The starting design was a nanobody that lay across a helical, largely hydrophobic patch of its target, a carrier domain-containing protein from Bradyrhizobium. All structures and outcomes here were computed, not measured.

Target sequence: MPPNTGQTLALVYGCLDEINDLRPPEEAIEKRPDVLLVGEGGSLDSLALTMLILNLERQASKMSGKEISLLDGRELEDNLARFATPAALAELVDEAVGA

Starting nanobody: QVQLQESGGGLVQTGGSLRLSCKASGRTFLYMVIAWSRQAPGKQREFVASIFGIGGETYYSGSVKGRFTVSRDNAKETVYLQMNDLKPEDSAVYYCAARVPPSYDFSPGRFDYWGRGTQVTVSS

Folding the sequences together gives this model.
Amino acid sequence: MPPNTGQTLALVYGCLDEINDLRPPEEAIEKRPDVLLVGEGGSLDSLALTMLILNLERQASKMSGKEISLLDGRELEDNLARFATPAALAELVDEAVGA
Amino acid sequence: QVQLQESGGGLVQTGGSLRLSCKASGRTFLYMVIAWSRQAPGKQREFVASIFGIGGETYYSGSVKGRFTVSRDNAKETVYLQMNDLKPEDSAVYYCAARVPPSYDFSPGRFDYWGRGTQVTVSS
Repeated sequence: MPPNTGQTLALVYGCLDEINDLRPPEEAIEKRPDVLLVGEGGSLDSLALTMLILNLERQASKMSGKEISLLDGRELEDNLARFATPAALAELVDEAVGA
Repeated sequence: QVQLQESGGGLVQTGGSLRLSCKASGRTFLYMVIAWSRQAPGKQREFVASIFGIGGETYYSGSVKGRFTVSRDNAKETVYLQMNDLKPEDSAVYYCAARVPPSYDFSPGRFDYWGRGTQVTVSS
């Protein structure tokens, strides 16, 4: 199953839905491949980003049957761009699953 | 299965500086919020400073803001507390603590993992 298509992006959007359930509707994160999540103008603080990544790891692990880790401590500070948008996150998930 | 180990405490004169270290072993280092708390004799343990793994946000109590800096070294899985312009009222046992998943509630009772503490004594 090629996980770098709409399936992986849909997984990311499902995780965003869980965040949006805790937000006022006017602060809901748009489910688009290019919405900014992190960085200047991004909608996630550190707590929200951490919870998103933990949930993505959980869901990706269920989907793939592997233990998925999206974080490498040596890379995080230099690589927040990898988390900047849903499209970037989907690519990160695809890479972790083994693509 | 987080283990925390503080070091760097000691005796210092008013106006001096110390740097504390907290080595956090475990594969969950980046998913933690790590906080420094302190306890002086006869007082309750109080929040000092915290740092998130992902995103790196930092927070300080009002009593230390501007004098203390919390930072992290991911490769060494270590969090630091740089304490400058130390005052006698900063004397306490300093503890590092961790919570997974993180939260913005830095009350000591909200943390699950604790180090053994390191004594800081600031003489007049």

With each chain numbered sequentially, the binder's CDR1 loop met target Leu54, Glu57, Leu71 and Gly73. CDR2 gathered around target Ser46 and set its Ile54 among nonpolar side chains, while CDR3 covered target Asp45, Leu47, Thr50 and Met51. Framework Asn74 hydrogen-bonded to target Glu77.

The first mutant changed binder tyrosine 31 to histidine, phenylalanine 52 to valine and isoleucine 54 to alanine. The tyrosine had touched target Leu54 and Leu71 and hydrogen-bonded to target Glu57, and the phenylalanine had covered target Ser46 and Leu47. The isoleucine had nestled among target Leu49, Thr50, Ile53, Leu71 and Leu76, its backbone bonded to Ser46. Predicted affinity was lower than at the start. No reliable placement emerged, perhaps because the smaller side chains buried less hydrophobic surface.

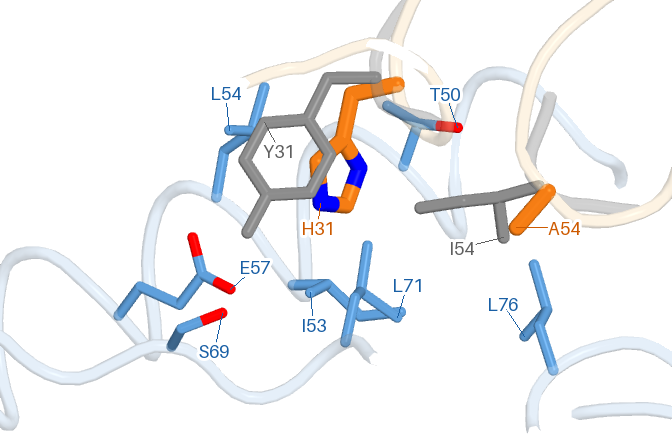
Isoleucine 54 to alanine and tyrosine 31 to histidine, overlaid on the earlier pose, with old side chains gray, new ones orange and target residues, including Ile53, Glu57 and Leu71, blue. In every panel, a dashed line is a polar contact in that particular model; the text follows the consensus of the predictions, so the two can differ.

Next came leucine 30 to glutamine, tyrosine 31 to lysine and glycine 55 to asparagine. The leucine had rested on target Leu71 and Gly73, the tyrosine had engaged target Leu54, Glu57 and Leu71, and the glycine had grazed target Ser46. The modelled interface deteriorated. Its geometry became uncertain, and polar replacements may have suited the target's leucines poorly.

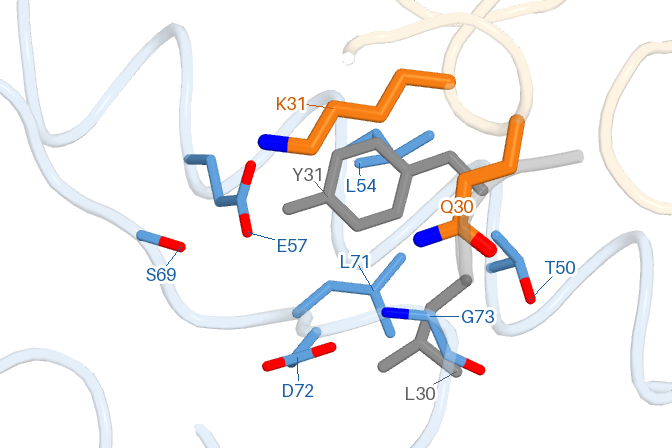
Tyrosine 31 to lysine and leucine 30 to glutamine, near target Leu54, Glu57 and Leu71.

Another mutant combined glycine 56 to valine, proline 101 to tyrosine and tyrosine 104 to glycine. Respectively, these had skimmed target Ser46, pressed on target Met51, and covered target Asp45 and Leu47 with a hydrogen bond to the aspartate. The set was predicted to be deleterious. No dependable pose remained, with loss of the Tyr104 ring and its bond one possible cause.

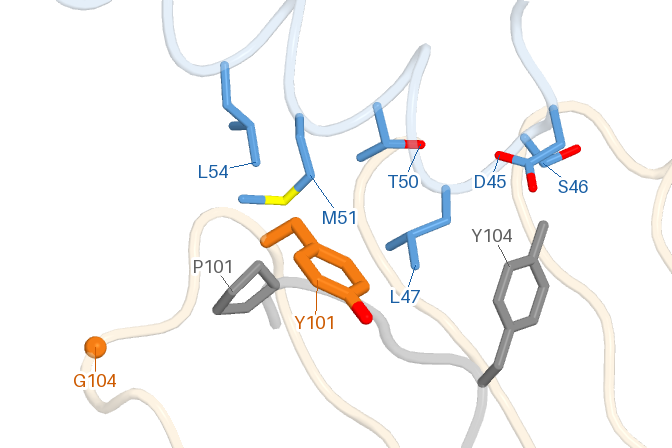
Proline 101 to tyrosine and tyrosine 104 to glycine, overlaid beside target Asp45, Leu47 and Met51.

Proline 101 to glycine, alone, altered the residue facing target Met51. Predicted affinity fell. The binder could not be placed with confidence, plausibly because glycine both removed a nonpolar contact and loosened CDR3.

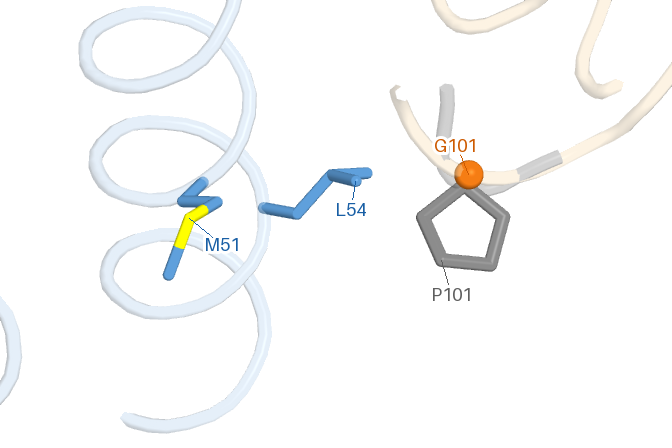
Proline 101 to glycine, beside target Met51 and Leu54.

Glycine 53 to valine was paired with glutamate 57 to aspartate. The glycine had brushed target Leu76, and the glutamate had hydrogen-bonded to the side chain and backbone of target Ser46. The modelled interface improved, and both swaps entered the running best. Binder Asp57 kept those bonds and Val53 still only brushed the leucine. Meanwhile, binder Ile54 lost its backbone bond, Tyr31 its packing against target Leu71, and Tyr104 its packing against target Asp45. The contacts did not explain the gain, though either swap might have reduced flexibility.

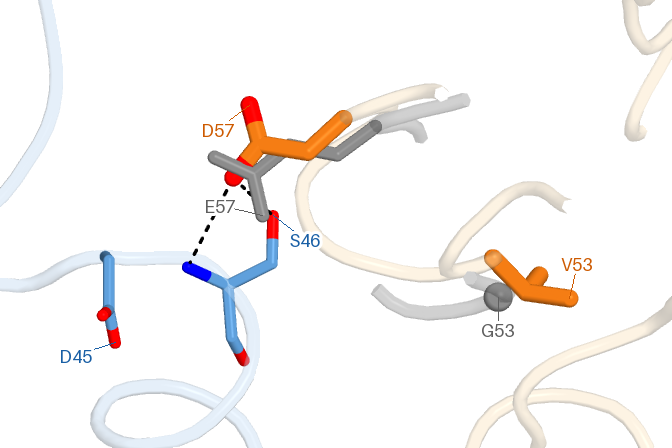
Glutamate 57 to aspartate and glycine 53 to valine, with target Asp45 and Ser46.

On that background came tyrosine 31 to phenylalanine and glycine 55 to leucine. The tyrosine now lay against target Thr50 and Leu54, still bonded to target Glu57, and the glycine grazed target Ser46. Predicted affinity was much lower. No trustworthy pose showed whether the missing hydroxyl or the added bulk mattered.

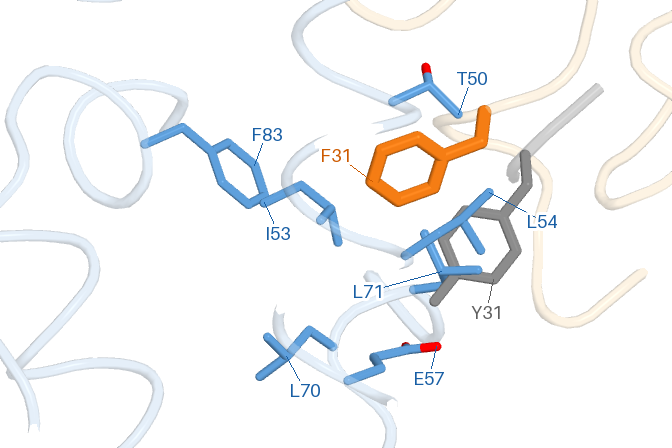
Tyrosine 31 to phenylalanine, among target Thr50, Ile53, Leu54 and Glu57.

Leucine 30 to arginine, aspartate 57 to serine and serine 103 to tyrosine followed. The leucine had met target Leu71 and Gly73, the aspartate had bonded to target Ser46, and the serine had just reached target Leu47. The modelled interface deteriorated sharply. Its contacts were unresolved, but weaker hydrogen bonding from CDR2 may have contributed.

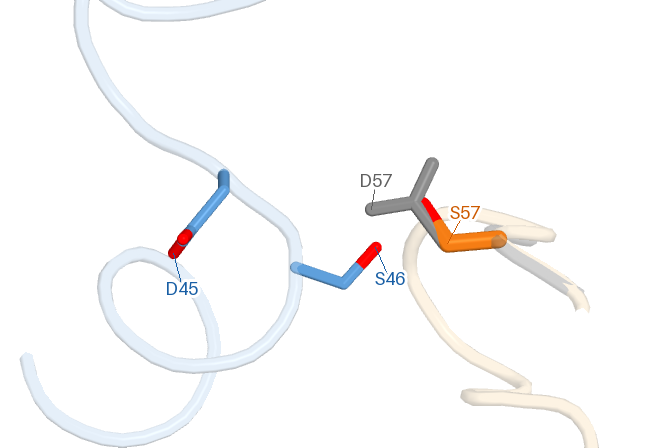
Aspartate 57 to serine, overlaid near target Asp45 and Ser46.

The next mutant carried arginine 27 to tyrosine, tyrosine 31 to phenylalanine and phenylalanine 52 to asparagine. On the target, the arginine had skimmed Ser69, the tyrosine had engaged Thr50, Leu54 and Glu57, and the phenylalanine had covered Ser46 and Leu47. Together the swaps were predicted to be strongly deleterious. Placement was uncertain, possibly in part because CDR2 lost its aromatic ring.

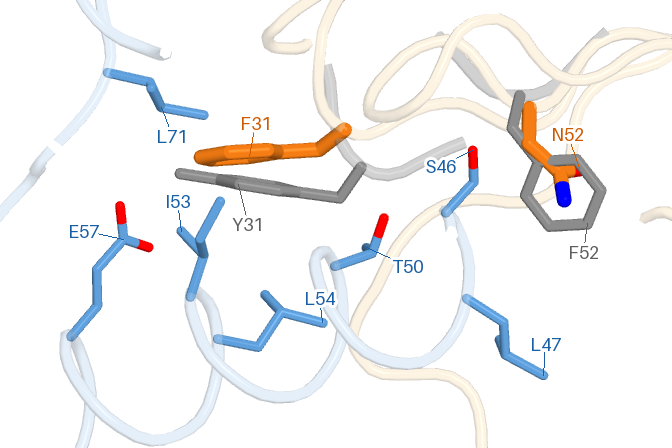
Tyrosine 31 to phenylalanine and phenylalanine 52 to asparagine, overlaid against target Ser46, Leu47 and Leu54.

Glycine 55 to leucine was then tried alone, at the light contact with target Ser46. Predicted affinity dropped steeply. No clear pose formed, suggesting that in this background the loop needed glycine's small size or backbone freedom.

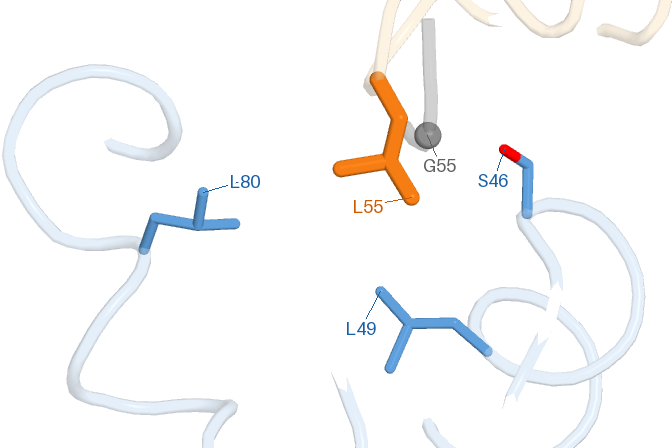
Glycine 55 to leucine, near target Ser46, Leu49 and Leu80.

In CDR3, proline 102 to serine accompanied phenylalanine 106 to leucine. The proline had sat on target Leu47 and Thr50, whereas the phenylalanine had no consistent target partner. The modelled interface deteriorated badly. No arrangement was convincing, and either swap could have disturbed the loop's shape.

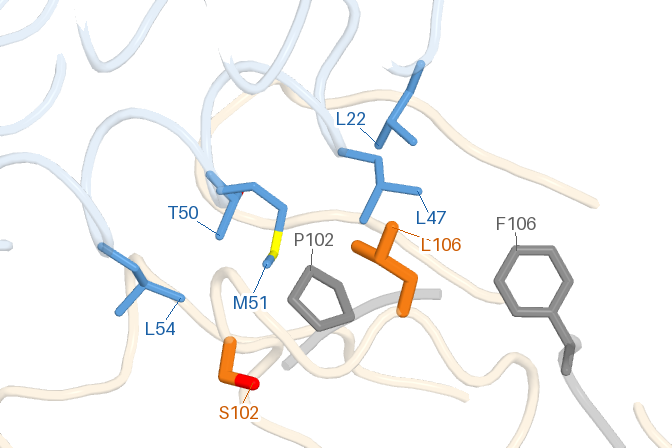
Proline 102 to serine and phenylalanine 106 to leucine, overlaid near target Leu47, Thr50 and Met51.

Arginine 27 to histidine and glycine 56 to asparagine changed residues that had lightly touched target Ser69 and Ser46, respectively. Predicted affinity was far lower. The pose became unreliable, which such faint contacts did little to explain.

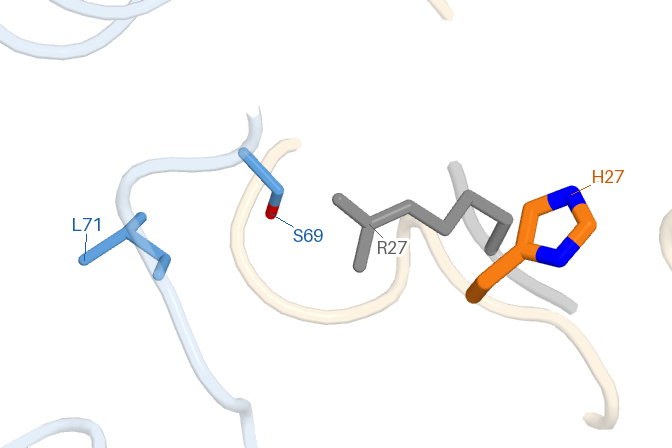
Arginine 27 to histidine, overlaid beside target Ser69 and Leu71.

Arginine 27 to tyrosine then joined tyrosine 31 to lysine and glycine 55 to tyrosine. The arginine and glycine had grazed target Ser69 and Ser46, while the original tyrosine had met target Thr50, Leu54 and Glu57. This mutant was predicted to be highly deleterious. It had no settled placement, and lysine may have been a poor substitute for a ring, even near a glutamate.

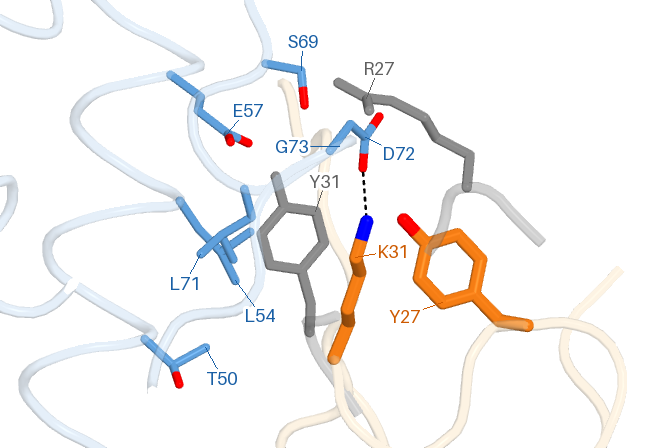
Tyrosine 31 to lysine and arginine 27 to tyrosine, with target Glu57, Ser69 and Leu71.

Leucine 30 to glycine, tyrosine 31 to asparagine and glycine 55 to leucine came together. Their target partners had been Leu71 and Gly73 for the leucine, Thr50, Leu54 and Glu57 for the tyrosine, and marginally Ser46 for the glycine. The modelled interface deteriorated greatly. New contacts could not be assigned, though the swap at 55 had already been costly by itself.

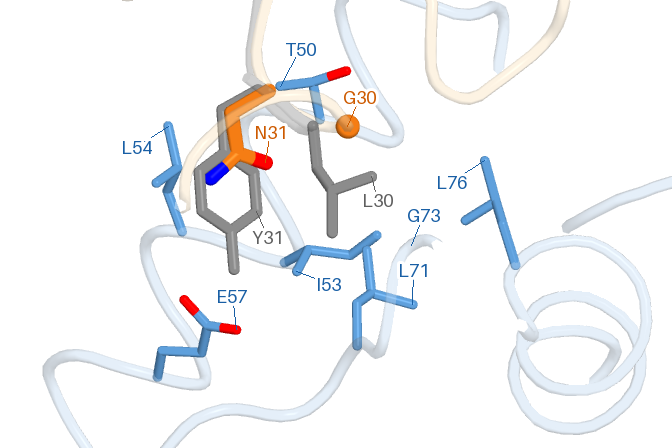
Tyrosine 31 to asparagine and leucine 30 to glycine, overlaid by target Leu54, Leu71 and Gly73.

Leucine 30 to glycine recurred with glycine 56 to aspartate and aspartate 57 to tyrosine. The leucine had leaned on target Leu71 and Gly73, while the glycine had brushed target Ser46 and the aspartate had bonded to it. Predicted affinity fell a long way. The pose was indeterminate, and bulky tyrosine probably could not reproduce aspartate's bonds.

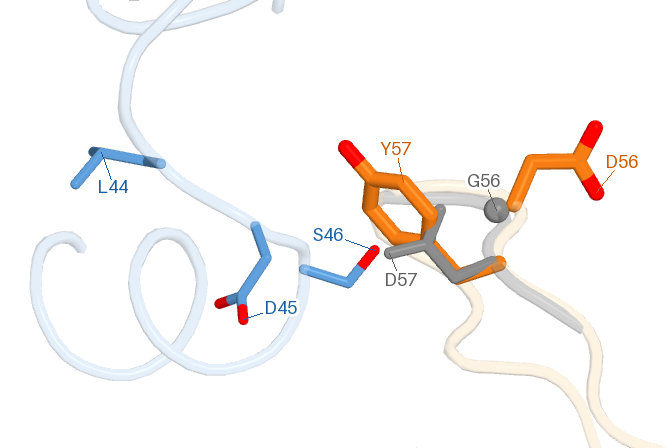
Aspartate 57 to tyrosine and glycine 56 to aspartate, overlaid near target Leu44, Asp45 and Ser46.

Glycine 55 to leucine, beside target Ser46, was next coupled with proline 108 to valine, at a site without steady target contact. The pair was predicted to be very deleterious. As with the leucine alone, no credible pose emerged, so the valine apparently offered no rescue.

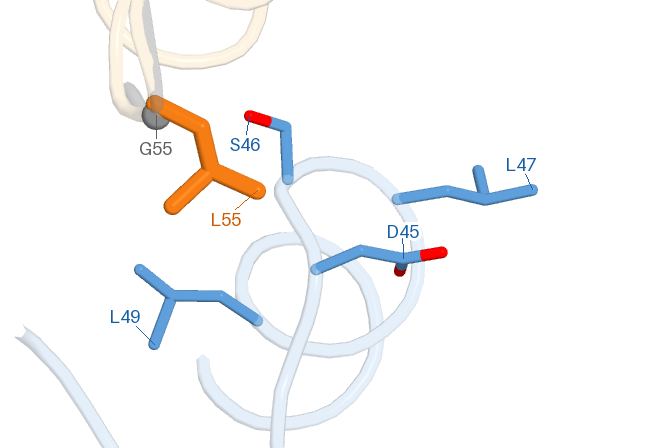
Glycine 55 to leucine, overlaid against target Asp45, Ser46 and Leu49.

Arginine 27 to isoleucine and serine 103 to arginine altered glancing contacts with target Ser69 and Leu47. The modelled interface deteriorated severely. The binder's position was left in doubt, and the earlier contacts offered no clear reason.

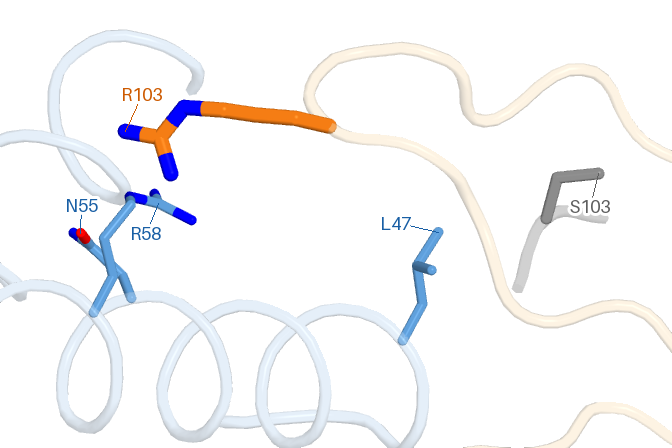
Serine 103 to arginine, overlaid near target Leu47, Asn55 and Arg58.

Tyrosine 31 to phenylalanine and glycine 55 to leucine recurred with glycine 109 to glutamate. The tyrosine had engaged target Thr50, Leu54 and Glu57, binder Gly55 had grazed target Ser46, and binder Gly109 had no lasting target contact. Predicted affinity was higher, and all three swaps joined the running best.

Binder Phe31 gave up the hydrogen bond but lay against target Thr50, Ile53, Leu54 and Leu71, a mostly nonpolar setting suited to its ring. Binder Leu55 reached target Ser46 and Leu49. Binder Ile54 traded target Thr50 and Ile53 for Ser46, and Phe52 left target Leu47. Since the same mutant without Glu109 had fared far worse, the glutamate made the difference in this combination. It had no steady target contact either, so its effect was presumably indirect and remained unexplained.

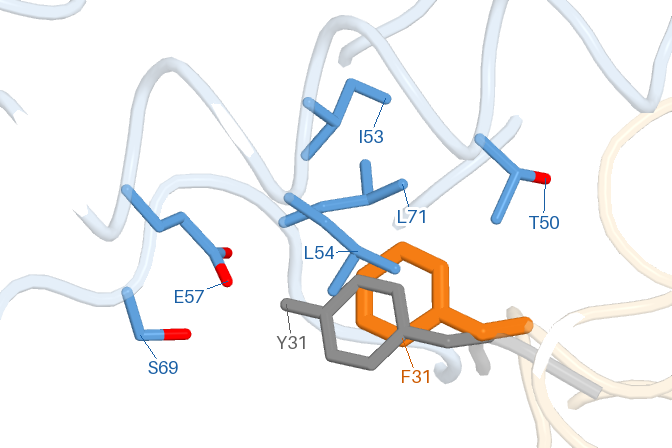
Tyrosine 31 to phenylalanine, among target Thr50, Ile53, Leu54 and Leu71.

From there, leucine 30 to glycine came with isoleucine 54 to leucine and proline 102 to threonine. On the target, the leucine had touched Leu71, Gly73 and Leu76, the isoleucine Ser46, Leu49 and Leu71, and the proline Leu47 and Thr50. The modelled interface deteriorated. Binder Gly30 merely skimmed target Leu76, binder Leu54 settled on target Leu49, Thr50 and Leu76, and Thr102 scarcely reached target Leu47. Binder Leu55 gained contact with target Asp45 and a backbone bond to Ser46, and Pro101 met target Leu47. These gains apparently could not offset the altered packing at the swapped sites.

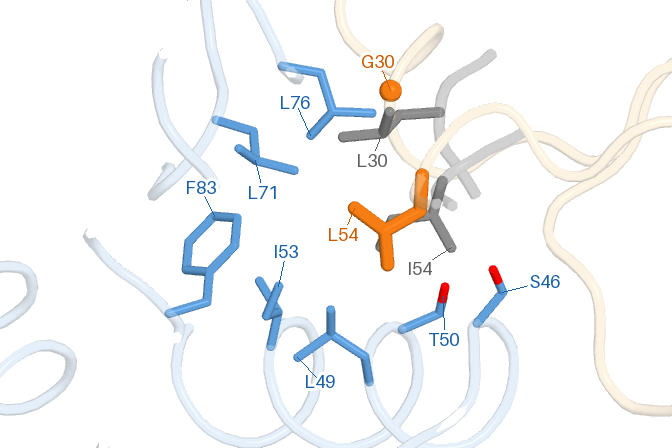
Isoleucine 54 to leucine and leucine 30 to glycine, near target Leu49, Leu71 and Leu76.

Leucine 30 to glycine was also tried alone, removing the side chain that met target Leu71, Gly73 and Leu76. It was predicted to be strongly beneficial and was carried forward. Binder Gly30 only brushed target Leu71 and Gly73, but binder Phe29 now met target Gly73, Phe31 met target Glu57, and framework Glu77 met target Arg74. Removing bulk may have let these residues settle closer. The result also pointed to the swaps at 54, 102 or both as the previous mutant's liability.

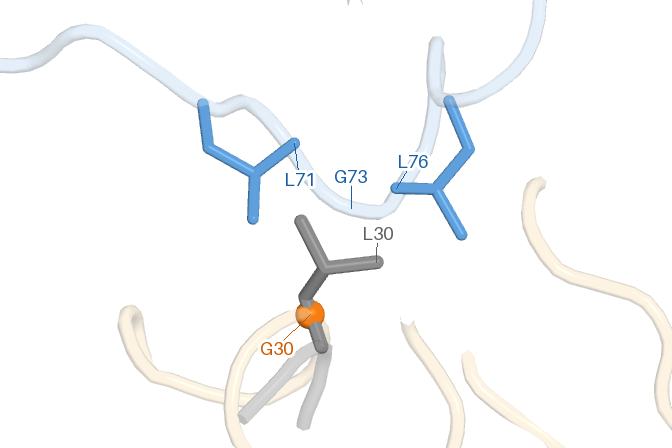
Leucine 30 to glycine, beside target Leu71, Gly73 and Leu76.

That mutant was the best overall, with a confidently modelled interface and much higher predicted affinity than the start. It carried leucine 30 to glycine, tyrosine 31 to phenylalanine, glycine 53 to valine, glycine 55 to leucine, glutamate 57 to aspartate and glycine 109 to glutamate.

Final nanobody: QVQLQESGGGLVQTGGSLRLSCKASGRTFGFMVIAWSRQAPGKQREFVASIFVILGDTYYSGSVKGRFTVSRDNAKETVYLQMNDLKPEDSAVYYCAARVPPSYDFSPERFDYWGRGTQVTVSS

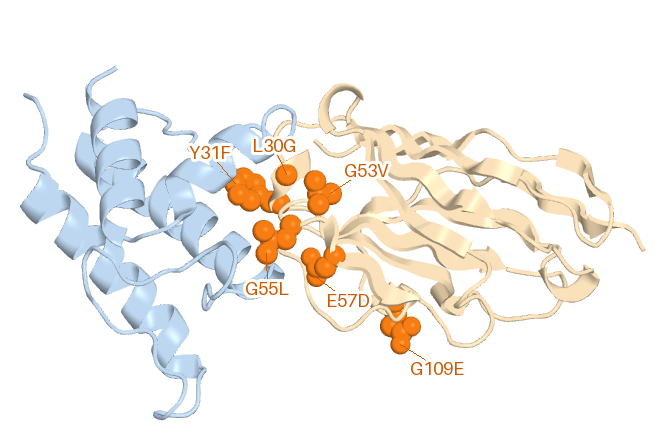
The whole final complex, with the target pale blue, the binder pale orange and side chains that differ from the start as orange spheres.

For this target, the predictions favored a hydrophobic centre edged by polar bonds. The centre comprised an aromatic ring at binder position 31 against target Ile53, Leu54 and Leu71, aliphatic side chains at binder 54 and 55 around target Leu49, and binder Phe52 over target Ser46. Binder prolines 101 and 102 extended it across target Leu47, Thr50 and Met51. At the edges, binder Asp57 hydrogen-bonded to target Ser46 and Tyr104 to target Asp45, while Arg27 formed a salt bridge with target Glu57.

The predictions disfavored replacing Pro101 with glycine. They also went against mutants with histidine, lysine or asparagine at 31, or with replacements for binder Arg27, Phe52, Ile54, Gly56, Pro102, Ser103 or Tyr104, although those swaps always came in groups. Several preferences were tied to context: Phe31 and Leu55 were favored only alongside Glu109, and glycine at 30 only when added alone to that background, so the predictions supported keeping these residues together.